# Mutations in a minibinder against a DapH/DapD/GlmU-related protein

The target is a DapH/DapD/GlmU-related protein from Actinomycetes.

Target sequence: MAERVFINQGCTFLDYVGIRLSRGVMVGPKATFITIGHPVDPQERRRFLTGAPINVAENVWIGAGAMILPGVSIGRDAVVAAGAVVAEDVPARSLVAGPKAAVRREW

Starting minibinder sequence: SRVVVELEGDELEMDAPFEPFTLIAELGDYEVTITSTREEIVVRVDGRVIRIIYRDGEVEEFH

Structure prediction before any mutation:
């Protein structure tokens, strides 16, 4: 079967360390991928940028307006609901949703 | 900018903005890399540059 990676319109990338998408990944419009940030410690905040890559495994569907934060790995066949904020790894074959993404279904 | 890369029936399709990022897409046995800046988007297949898209719309194709 033909393999596709499709990224819809209006997505934002704030990235200096890399975003990897495996075959079959579909990204809805206006999703945001962020791989950089600043230390949360006020004493360190201005001293350096933090960075961690994003990895999206095979056949993942990222819903419209989802936000994927630094260092997140998303497991194969997972679904990120529209508007979800993903701050931690997503298990394979799971649906995550909400401002604090959490597993809501498995298959 | 709309970027379509077709490789032996496999396809990457995206609307790539002119802003700094590196996106790596795995397609079959190929690795497609999109490197973007505010001025240009460079498309690579397995490390080899195949296309450069400039902010003004000019496109260079390579073989």
């Amino acid at each position: 079967m033909a393999e596709r990676v499709f990224i819809n319109q209006g997505c934002t990338f704030l990235d200096y360390v890399g975003i990897r998408l495996s075959r079959g990944v579909m990204v809805g419009p206006k999703a945001t991928f962020i791989t950089i940030g600043h230390p949360v410690d006020p004493q360190e905040r201005r001293r350096f940028l933090t960075g961690a890559p994003i990895n999206v495994a095979e056949n993942v569907w990222i819903g419209a307006g989802a936000m994927i934060l630094p260092g997140v790995s998303i497991g194969r066949d997972a679904v990120v609901a529209a508007g979800a904020v993903v701050a931690e790894d997503v298990p394979a074959r799971s649906l995550v949703a909400g401002p604090k993404a959490a597993v809501r279904r498995e298959w | 900018s709309r970027v379509v890369v077709e490789l032996e029936g496999d396809e990457l399709e995206m609307d790539a903005p002119f802003e700094p990022f590196t996106l790596i897409a795995e397609l079959g046995d190929y690795e497609v890399t999109i490197t973007s800046t505010r001025e240009e988007i460079v498309v690579r297949v397995d490390g080899r540059v195949i296309r450069i898209i400039y902010r003004d719309g000019e496109v260079e194709e390579f073989h």

The structures and all effects on binding described here were computed, the effects from a structure prediction model's scoring of the interface, and none was measured.

## p.Leu12Ser + p.Leu27Met

This mutant ranked far worse than the starting design, which therefore remained the running best. Leu12, in the binder's strand 2, had rested against the target's Val5. Leu27, in strand 3, had covered the target's Arg4 and Val5. With both mutations in place, the model settled on no reliable arrangement, so the new contacts cannot be read. Serine is small and polar, a poor replacement for leucine beside a valine, and that may have contributed. Methionine is still hydrophobic, but the two mutations were not separated.

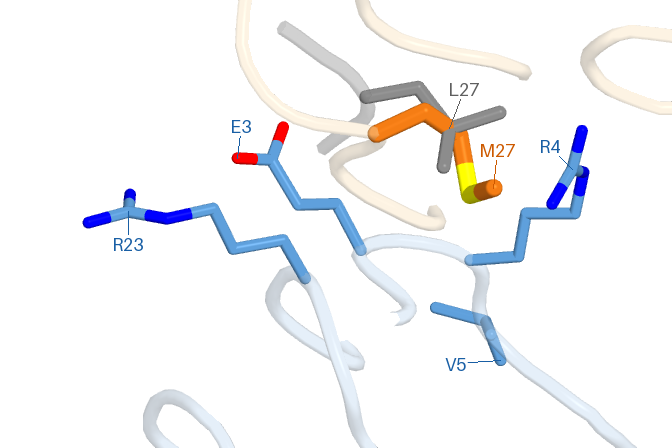
Close-up of p.Leu27Met, with the old side chain in gray, the new one in orange and the target's Glu3, Arg4, Val5 and Arg23 in blue. The close-ups each come from a single predicted structure, whose polar contacts are dashed; a bond that most other predictions lack is treated as absent in the text.

## p.Glu19Tyr + p.Tyr30His

By the model, this mutant was much less likely to bind than the starting design, still the running best. Glu19 lies in a binder loop, where its side chain had hydrogen-bonded to the backbone of the target's Phe13. Tyr30, in strand 4, had made no lasting contact with the target. The mutant's predicted pose was too uncertain to show what replaced the Glu19 hydrogen bond. Tyrosine is bulkier than glutamate and carries no charge, but the contacts do not establish why the prediction fell so far.

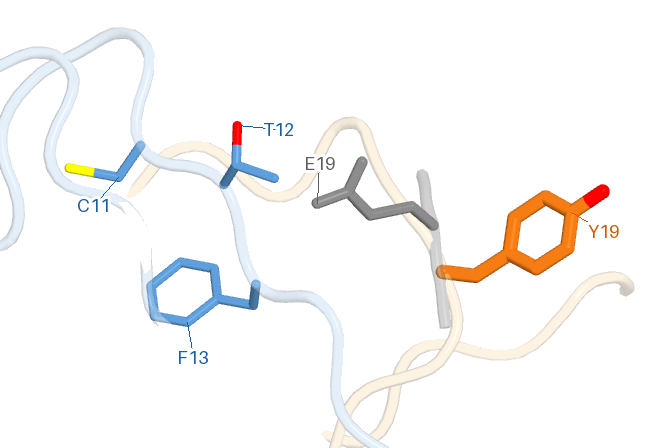
Close-up of p.Glu19Tyr beside the target's Cys11, Thr12 and Phe13.

## p.Phe21Asn + p.Glu26Arg

Predicted affinity was far lower for this mutant, and the starting design stayed the running best. Both residues belong to the binder's strand 3. Phe21 had sat against the target's Phe13 and Asp15. Glu26 had formed a salt bridge with the target's Arg20 and a hydrogen bond to Ser22, while its backbone paired with Leu21 and Arg23. No dependable pose emerged for the mutant. One likely problem is that Arg26 would bring a positive charge towards the positively charged Arg20. The loss of the aromatic ring at position 21 could matter as well, and this mutant cannot apportion the blame.

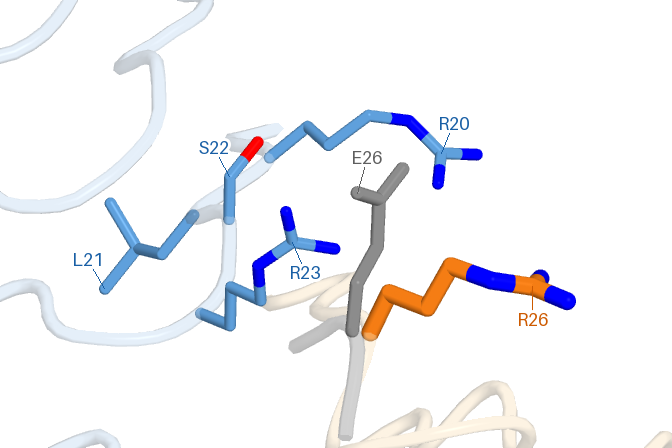
Close-up of p.Glu26Arg, laid onto the earlier design's pose, with the target's Arg20, Leu21, Ser22 and Arg23.

## p.Glu19Arg + p.Ala25Pro

This pair was predicted to diminish binding severely, leaving the starting design as the running best. At Glu19, the mutation reversed the charge of the loop side chain that had hydrogen-bonded to the backbone of the target's Phe13. Ala25, in strand 3, had made a small hydrophobic contact with the target's Val5. The model gave no trustworthy placement for either new residue. Proline is generally disruptive within a β-strand, so p.Ala25Pro may have disturbed the strand itself, though p.Glu19Arg could also have done harm.

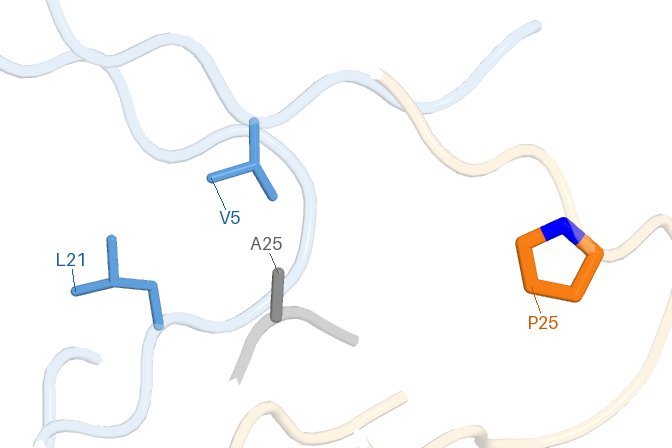
Close-up of p.Ala25Pro, laid onto the earlier design's pose, with the target's Val5 and Leu21.

## p.Glu11Asp + p.Phe21Tyr

This mutant performed about as well in silico as the starting design, so it was not carried forward. Glu11, in strand 2, had formed a salt bridge with the target's Arg4 while its backbone paired with Glu3 and Val5. Asp11 kept all of these contacts. Tyr21 likewise held its place against the target's Phe13 and Asp15. Elsewhere, the binder's Pro20 lost its contact with the target's Tyr16, and Glu26 shifted from touching Ser22 to touching Arg20. The near-tie is consistent with conservative changes: one acid replaced another, and one aromatic ring replaced another.

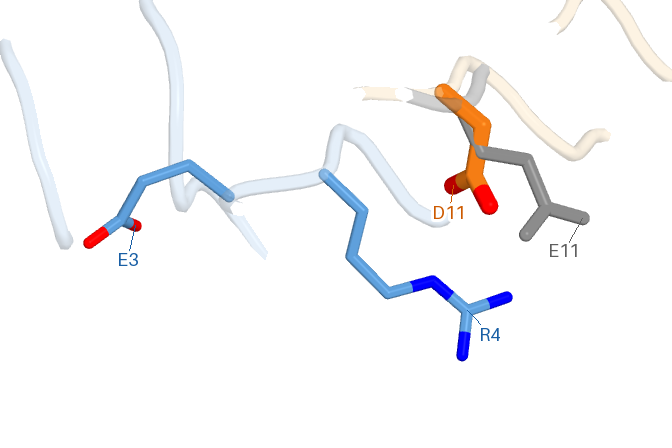
Close-up of p.Glu11Asp beside the target's Glu3 and Arg4.

## p.Glu19His + p.Phe21Tyr

Predicted binding was again essentially unchanged, and the starting design remained the running best. His19 kept the side-chain hydrogen bond to the backbone of the target's Phe13 and also touched Thr12 and Phe13. Tyr21 preserved the contacts of Phe21 with the target's Phe13 and Asp15. The binder's Asp15 gained backbone pairing with the target's Ile7, while Pro20 lost its contact with Tyr16. Histidine can hydrogen-bond as glutamate can, which may be why this loop position accepted it.

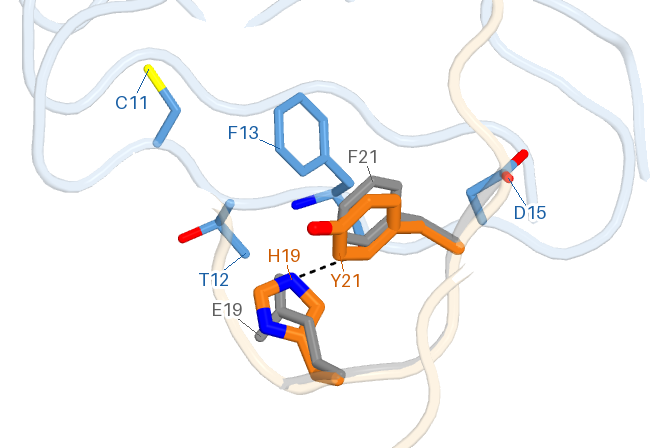
Close-up of p.Glu19His and p.Phe21Tyr beside the target's Cys11, Thr12, Phe13 and Asp15.

## p.Leu23Val + p.Ile24Arg

This mutant badly underperformed the starting design in silico, so the running best did not change. In strand 3, Leu23 had filled a hydrophobic area formed by the target's Ile7, Phe13 and Leu21. Its neighbor Ile24 had touched Arg20 while its backbone paired with Ile19 and Leu21. After the mutations, the interface could not be modelled with confidence. Arg24 would place like charges near each other at the target's Arg20, a plausible source of trouble. Valine is also smaller than leucine, and its share of the loss is unknown.

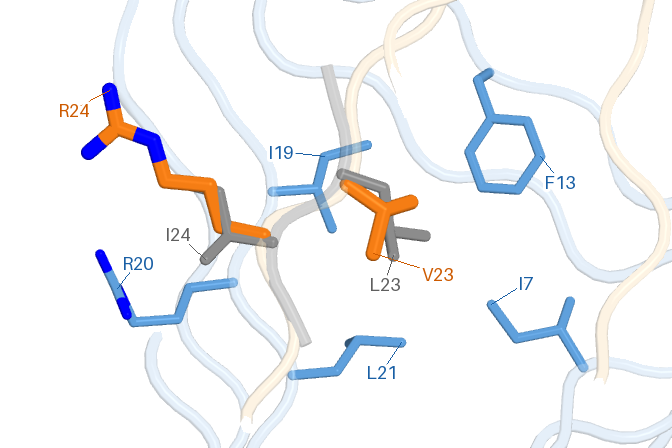
Close-up of p.Ile24Arg and p.Leu23Val, laid onto the earlier design's pose, with the target's Ile7, Phe13, Ile19, Arg20 and Leu21.

## p.Glu13Arg + p.Phe21Gln

The model ranked this mutant far below the starting design, which was kept as the running best. Glu13, in strand 2, had lain against the target's Phe6 while its backbone paired with Val5 and Ile7. Phe21 had held its aromatic side chain against the target's Phe13 and Asp15. What the new residues would touch is unclear, because the predicted pose was unreliable. Glutamine offers neither the aromatic ring nor the hydrophobic surface that had met Phe13, which may explain part of the loss. The charge reversal at position 13 was not tested separately.

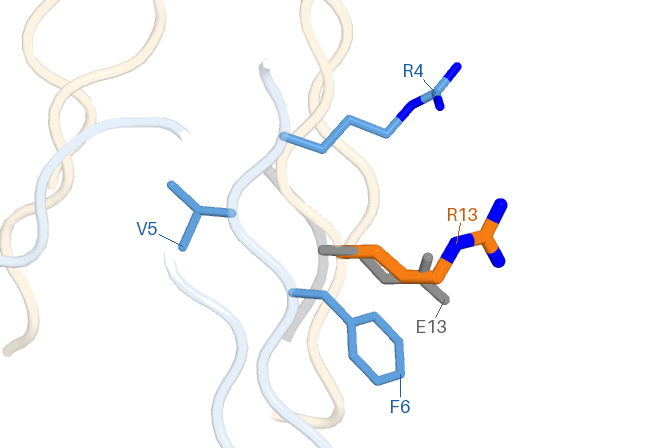
Close-up of p.Glu13Arg beside the target's Arg4, Val5 and Phe6.

## p.Pro17Phe + p.Phe21Lys

Here too, predicted affinity was far lower than for the starting design, still the running best. Pro17, in a loop, and Phe21, in strand 3, had both contacted the target's Phe13. Phe21 had also touched Asp15. The mutant yielded no pose firm enough to interpret. Lysine could in principle attract the negatively charged Asp15, but it gives up the aromatic contact with Phe13, and that may have cost more. The larger side chain at position 17 might also have been hard to fit.

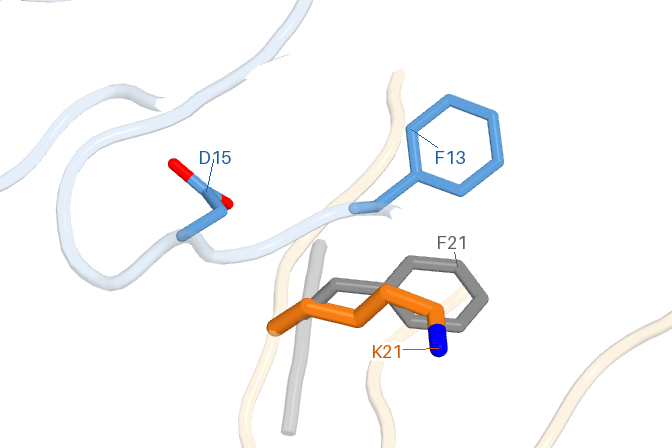
Close-up of p.Phe21Lys beside the target's Phe13 and Asp15.

## p.Phe21Tyr + p.Ile24Thr

This mutant outperformed the starting design in silico and became the new running best. Tyr21 kept the contacts with the target's Phe13 and Asp15. Thr24 kept both its contact with Arg20 and its backbone pairing with Ile19 and Leu21. The binder's Asp15 gained backbone pairing with the target's Ile7, and Pro20 lost its contact with Tyr16. These contacts do not explain the gain. Tyr21 had brought no clear change alongside two other mutations, which points towards Thr24, but p.Ile24Thr was never tested alone.

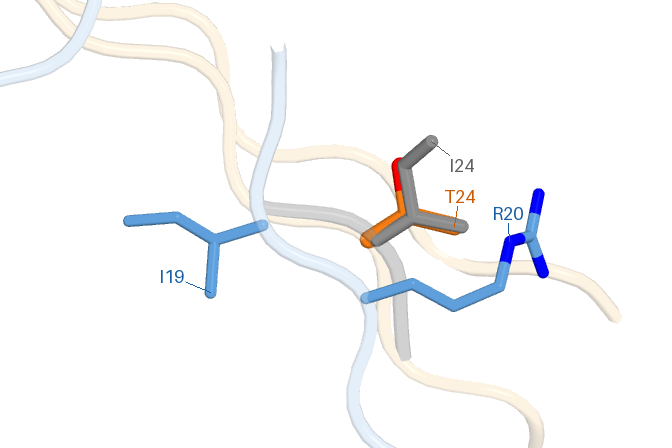
Close-up of p.Ile24Thr beside the target's Ile19 and Arg20.

## p.Asp10Ala + p.Thr22Ile

Added to the running best, these mutations were predicted to boost binding further, and the mutant took over as the running best. Asp10, in strand 2, had hydrogen-bonded through its side chain to the backbone of the target's Glu3, but its negative charge also sat near that of Glu3. Ala10 made only slight contact there. Ile22, in strand 3, kept its backbone pairing with Ile19 but lost the backbone hydrogen bond to the target's Asp15. The binder's Asp15 gained a side-chain hydrogen bond to the backbone of Gly10, and Pro20 regained Tyr16. Relief of the like-charge repulsion at Glu3 may have helped, though the contribution of Ile22 was not isolated.

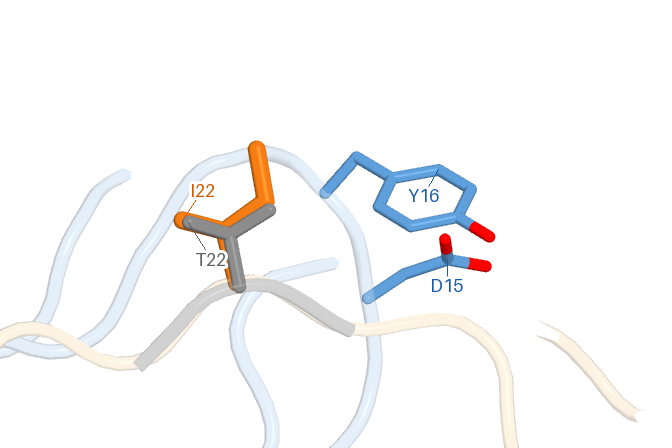
Close-up of p.Thr22Ile beside the target's Asp15 and Tyr16.

## p.Pro17Val + p.Glu26Phe

The model ranked this mutant better than its parent, and it became the running best. Val17 still rested against the target's Phe13. Phe26 lost the salt bridge with Arg20 and the hydrogen bond to Ser22, yet stayed against Arg20 and kept its backbone pairing with Leu21 and Arg23. Arg2 of the binder gained a side-chain hydrogen bond to the backbone of Ile7. Some neighboring contacts disappeared, including that of Leu23 with Ile7 and that of Thr24 with Arg20. An aromatic ring can interact favorably with an arginine, which may have offset the lost salt bridge, but the two mutations arrived together.

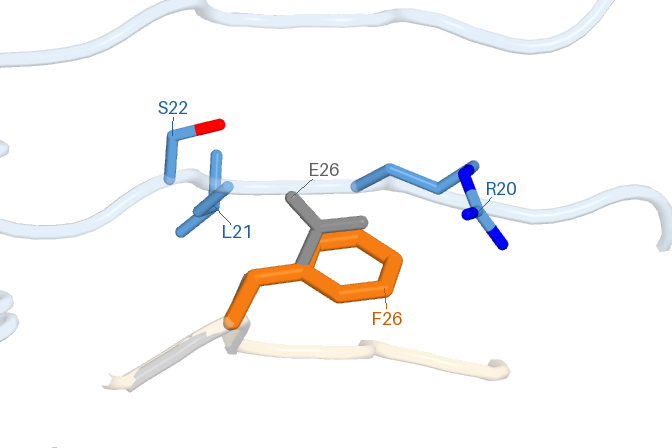
Close-up of p.Glu26Phe beside the target's Arg20, Leu21 and Ser22.

## p.Glu11Ala + p.Leu23Val

This mutant was predicted to bind far less well than the running best, which was retained. Unusually for so large a drop, most contacts could still be read. Ala11 kept the backbone pairing with the target's Glu3 and Val5 and still touched Arg4, but without the salt bridge. Val23 stayed against Phe13 and exchanged Leu21 for Ile19, while Val17 lost its contact with Phe13. Losing the charge pairing with Arg4 is a reasonable suspect, since Asp11 had preserved it in a mutant that ranked level with its parent. The smaller side chain at position 23 may also have contributed.

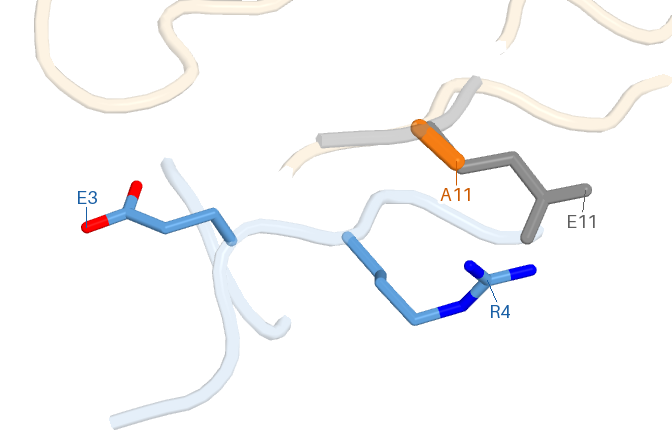
Close-up of p.Glu11Ala beside the target's Glu3 and Arg4.

## p.Leu12Glu + p.Glu13Asp

By the model, this mutant was much less likely to bind, and the running best stood. Leu12 had been in hydrophobic contact with the target's Val5. Glu13 had by now formed a salt bridge with Arg4, besides touching Phe6 and pairing through its backbone with Val5 and Ile7. The new pose could not be trusted. A charged glutamate is poorly suited to a place beside valine, which probably hurt. Aspartate keeps the negative charge at position 13 on a shorter side chain, and its effect remains unresolved.

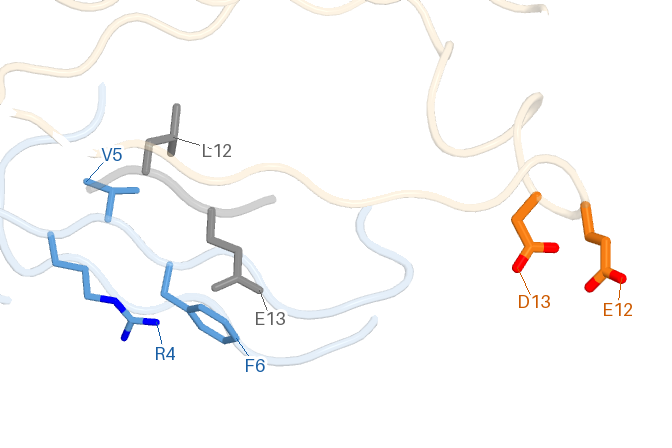
Close-up of p.Glu13Asp and p.Leu12Glu, laid onto the earlier design's pose, with the target's Arg4, Val5 and Phe6.

## p.Leu12Tyr + p.Leu23Asn

Predicted binding fell sharply once more, with no change to the running best. Leu12 had contacted the target's Val5, and Leu23 had lain against Phe13 and Leu21. The model found no convincing arrangement for the replacements. Asparagine is polar where the target presents hydrophobic side chains, a likely handicap. Tyrosine is much larger than leucine and may not have fitted at position 12, but the mutant does not tell the two effects apart.

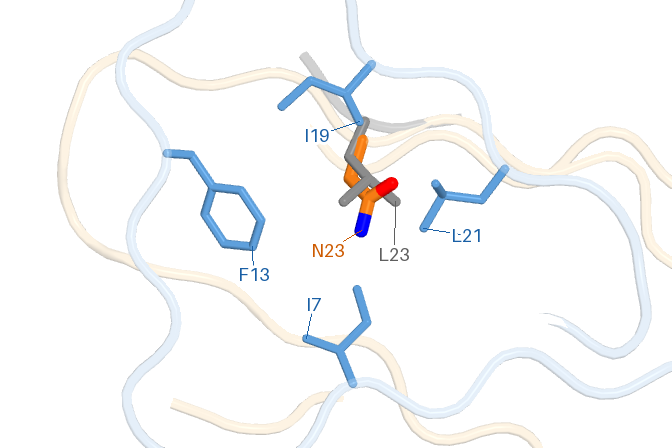
Close-up of p.Leu23Asn, laid onto the earlier design's pose, with the target's Ile7, Phe13, Ile19 and Leu21.

## p.Thr24Val + p.Leu27Glu

This mutant also ranked far worse than the running best, which was left unchanged. Thr24 had paired through its backbone with the target's Ile19 and Leu21. Leu27 had covered Glu3, Arg4, Val5 and Arg23. No reliable contacts could be assigned after the mutations. Glu27 would replace a hydrophobic side chain with a charged one beside Val5 and near the like-charged Glu3, which may outweigh any attraction to the arginines. Whether Val24 did any harm is unknown.

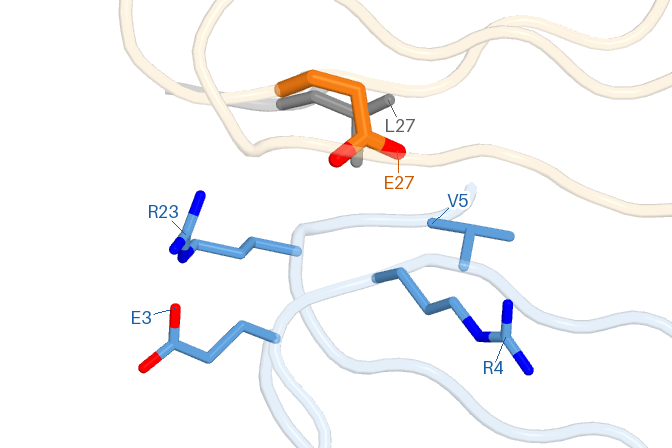
Close-up of p.Leu27Glu beside the target's Glu3, Arg4, Val5 and Arg23.

## The final design

The overall best was the mutant that added p.Pro17Val + p.Glu26Phe. It carries p.Asp10Ala, p.Pro17Val, p.Phe21Tyr, p.Thr22Ile, p.Ile24Thr and p.Glu26Phe, and it ranked far better than the starting design, with a confidently predicted interface.

Final minibinder sequence: SRVVVELEGAELEMDAVFEPYILTAFLGDYEVTITSTREEIVVRVDGRVIRIIYRDGEVEEFH

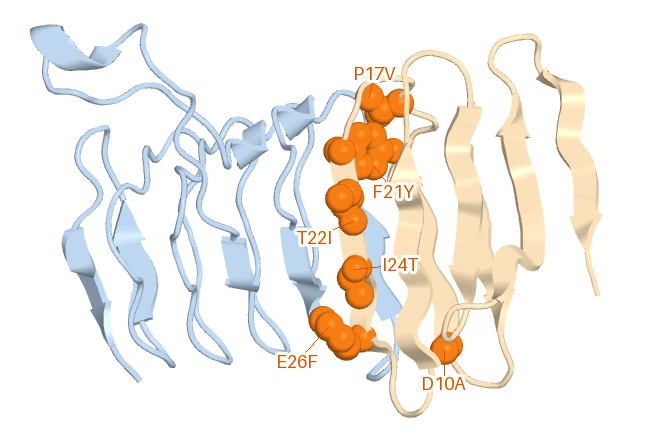
The whole final complex, with the target in pale blue, the binder in pale orange and the side chains that differ from the start shown as orange spheres.

## What this target wants from a binder

The predictions favor a binder whose strands 2 and 3 pair through their backbones with the target's segments from Glu3 to Ile7 and from Ile19 to Arg23. Binder positions 11, 13, 22, 24 and 26 carry most of that pairing.

Between them, hydrophobic side chains meet the target's Val5, Phe13 and Leu21. Leucine is the safest choice at positions 12, 23 and 27, where every replacement tried belonged to a mutant that ranked far worse. Position 21 favors an aromatic residue: tyrosine was accepted, whereas mutants with asparagine, glutamine or lysine fell far behind. Alanine suits position 25, and proline there is best avoided.

Charge matters at the edges. An acid at position 11 can pair with the target's Arg4, and glutamate is the prudent choice at position 13. Arginine near the target's Arg20, at position 24 or 26, is a poor prospect, while threonine at 24 and phenylalanine at 26 were both part of improved designs. Near Glu3, alanine at position 10 appeared in a better design than aspartate did. In the loop, position 19 accepted glutamate or histidine, but not evidently tyrosine or arginine.

Because the mutations were always made in pairs, these are preferences to test one at a time, not settled rules.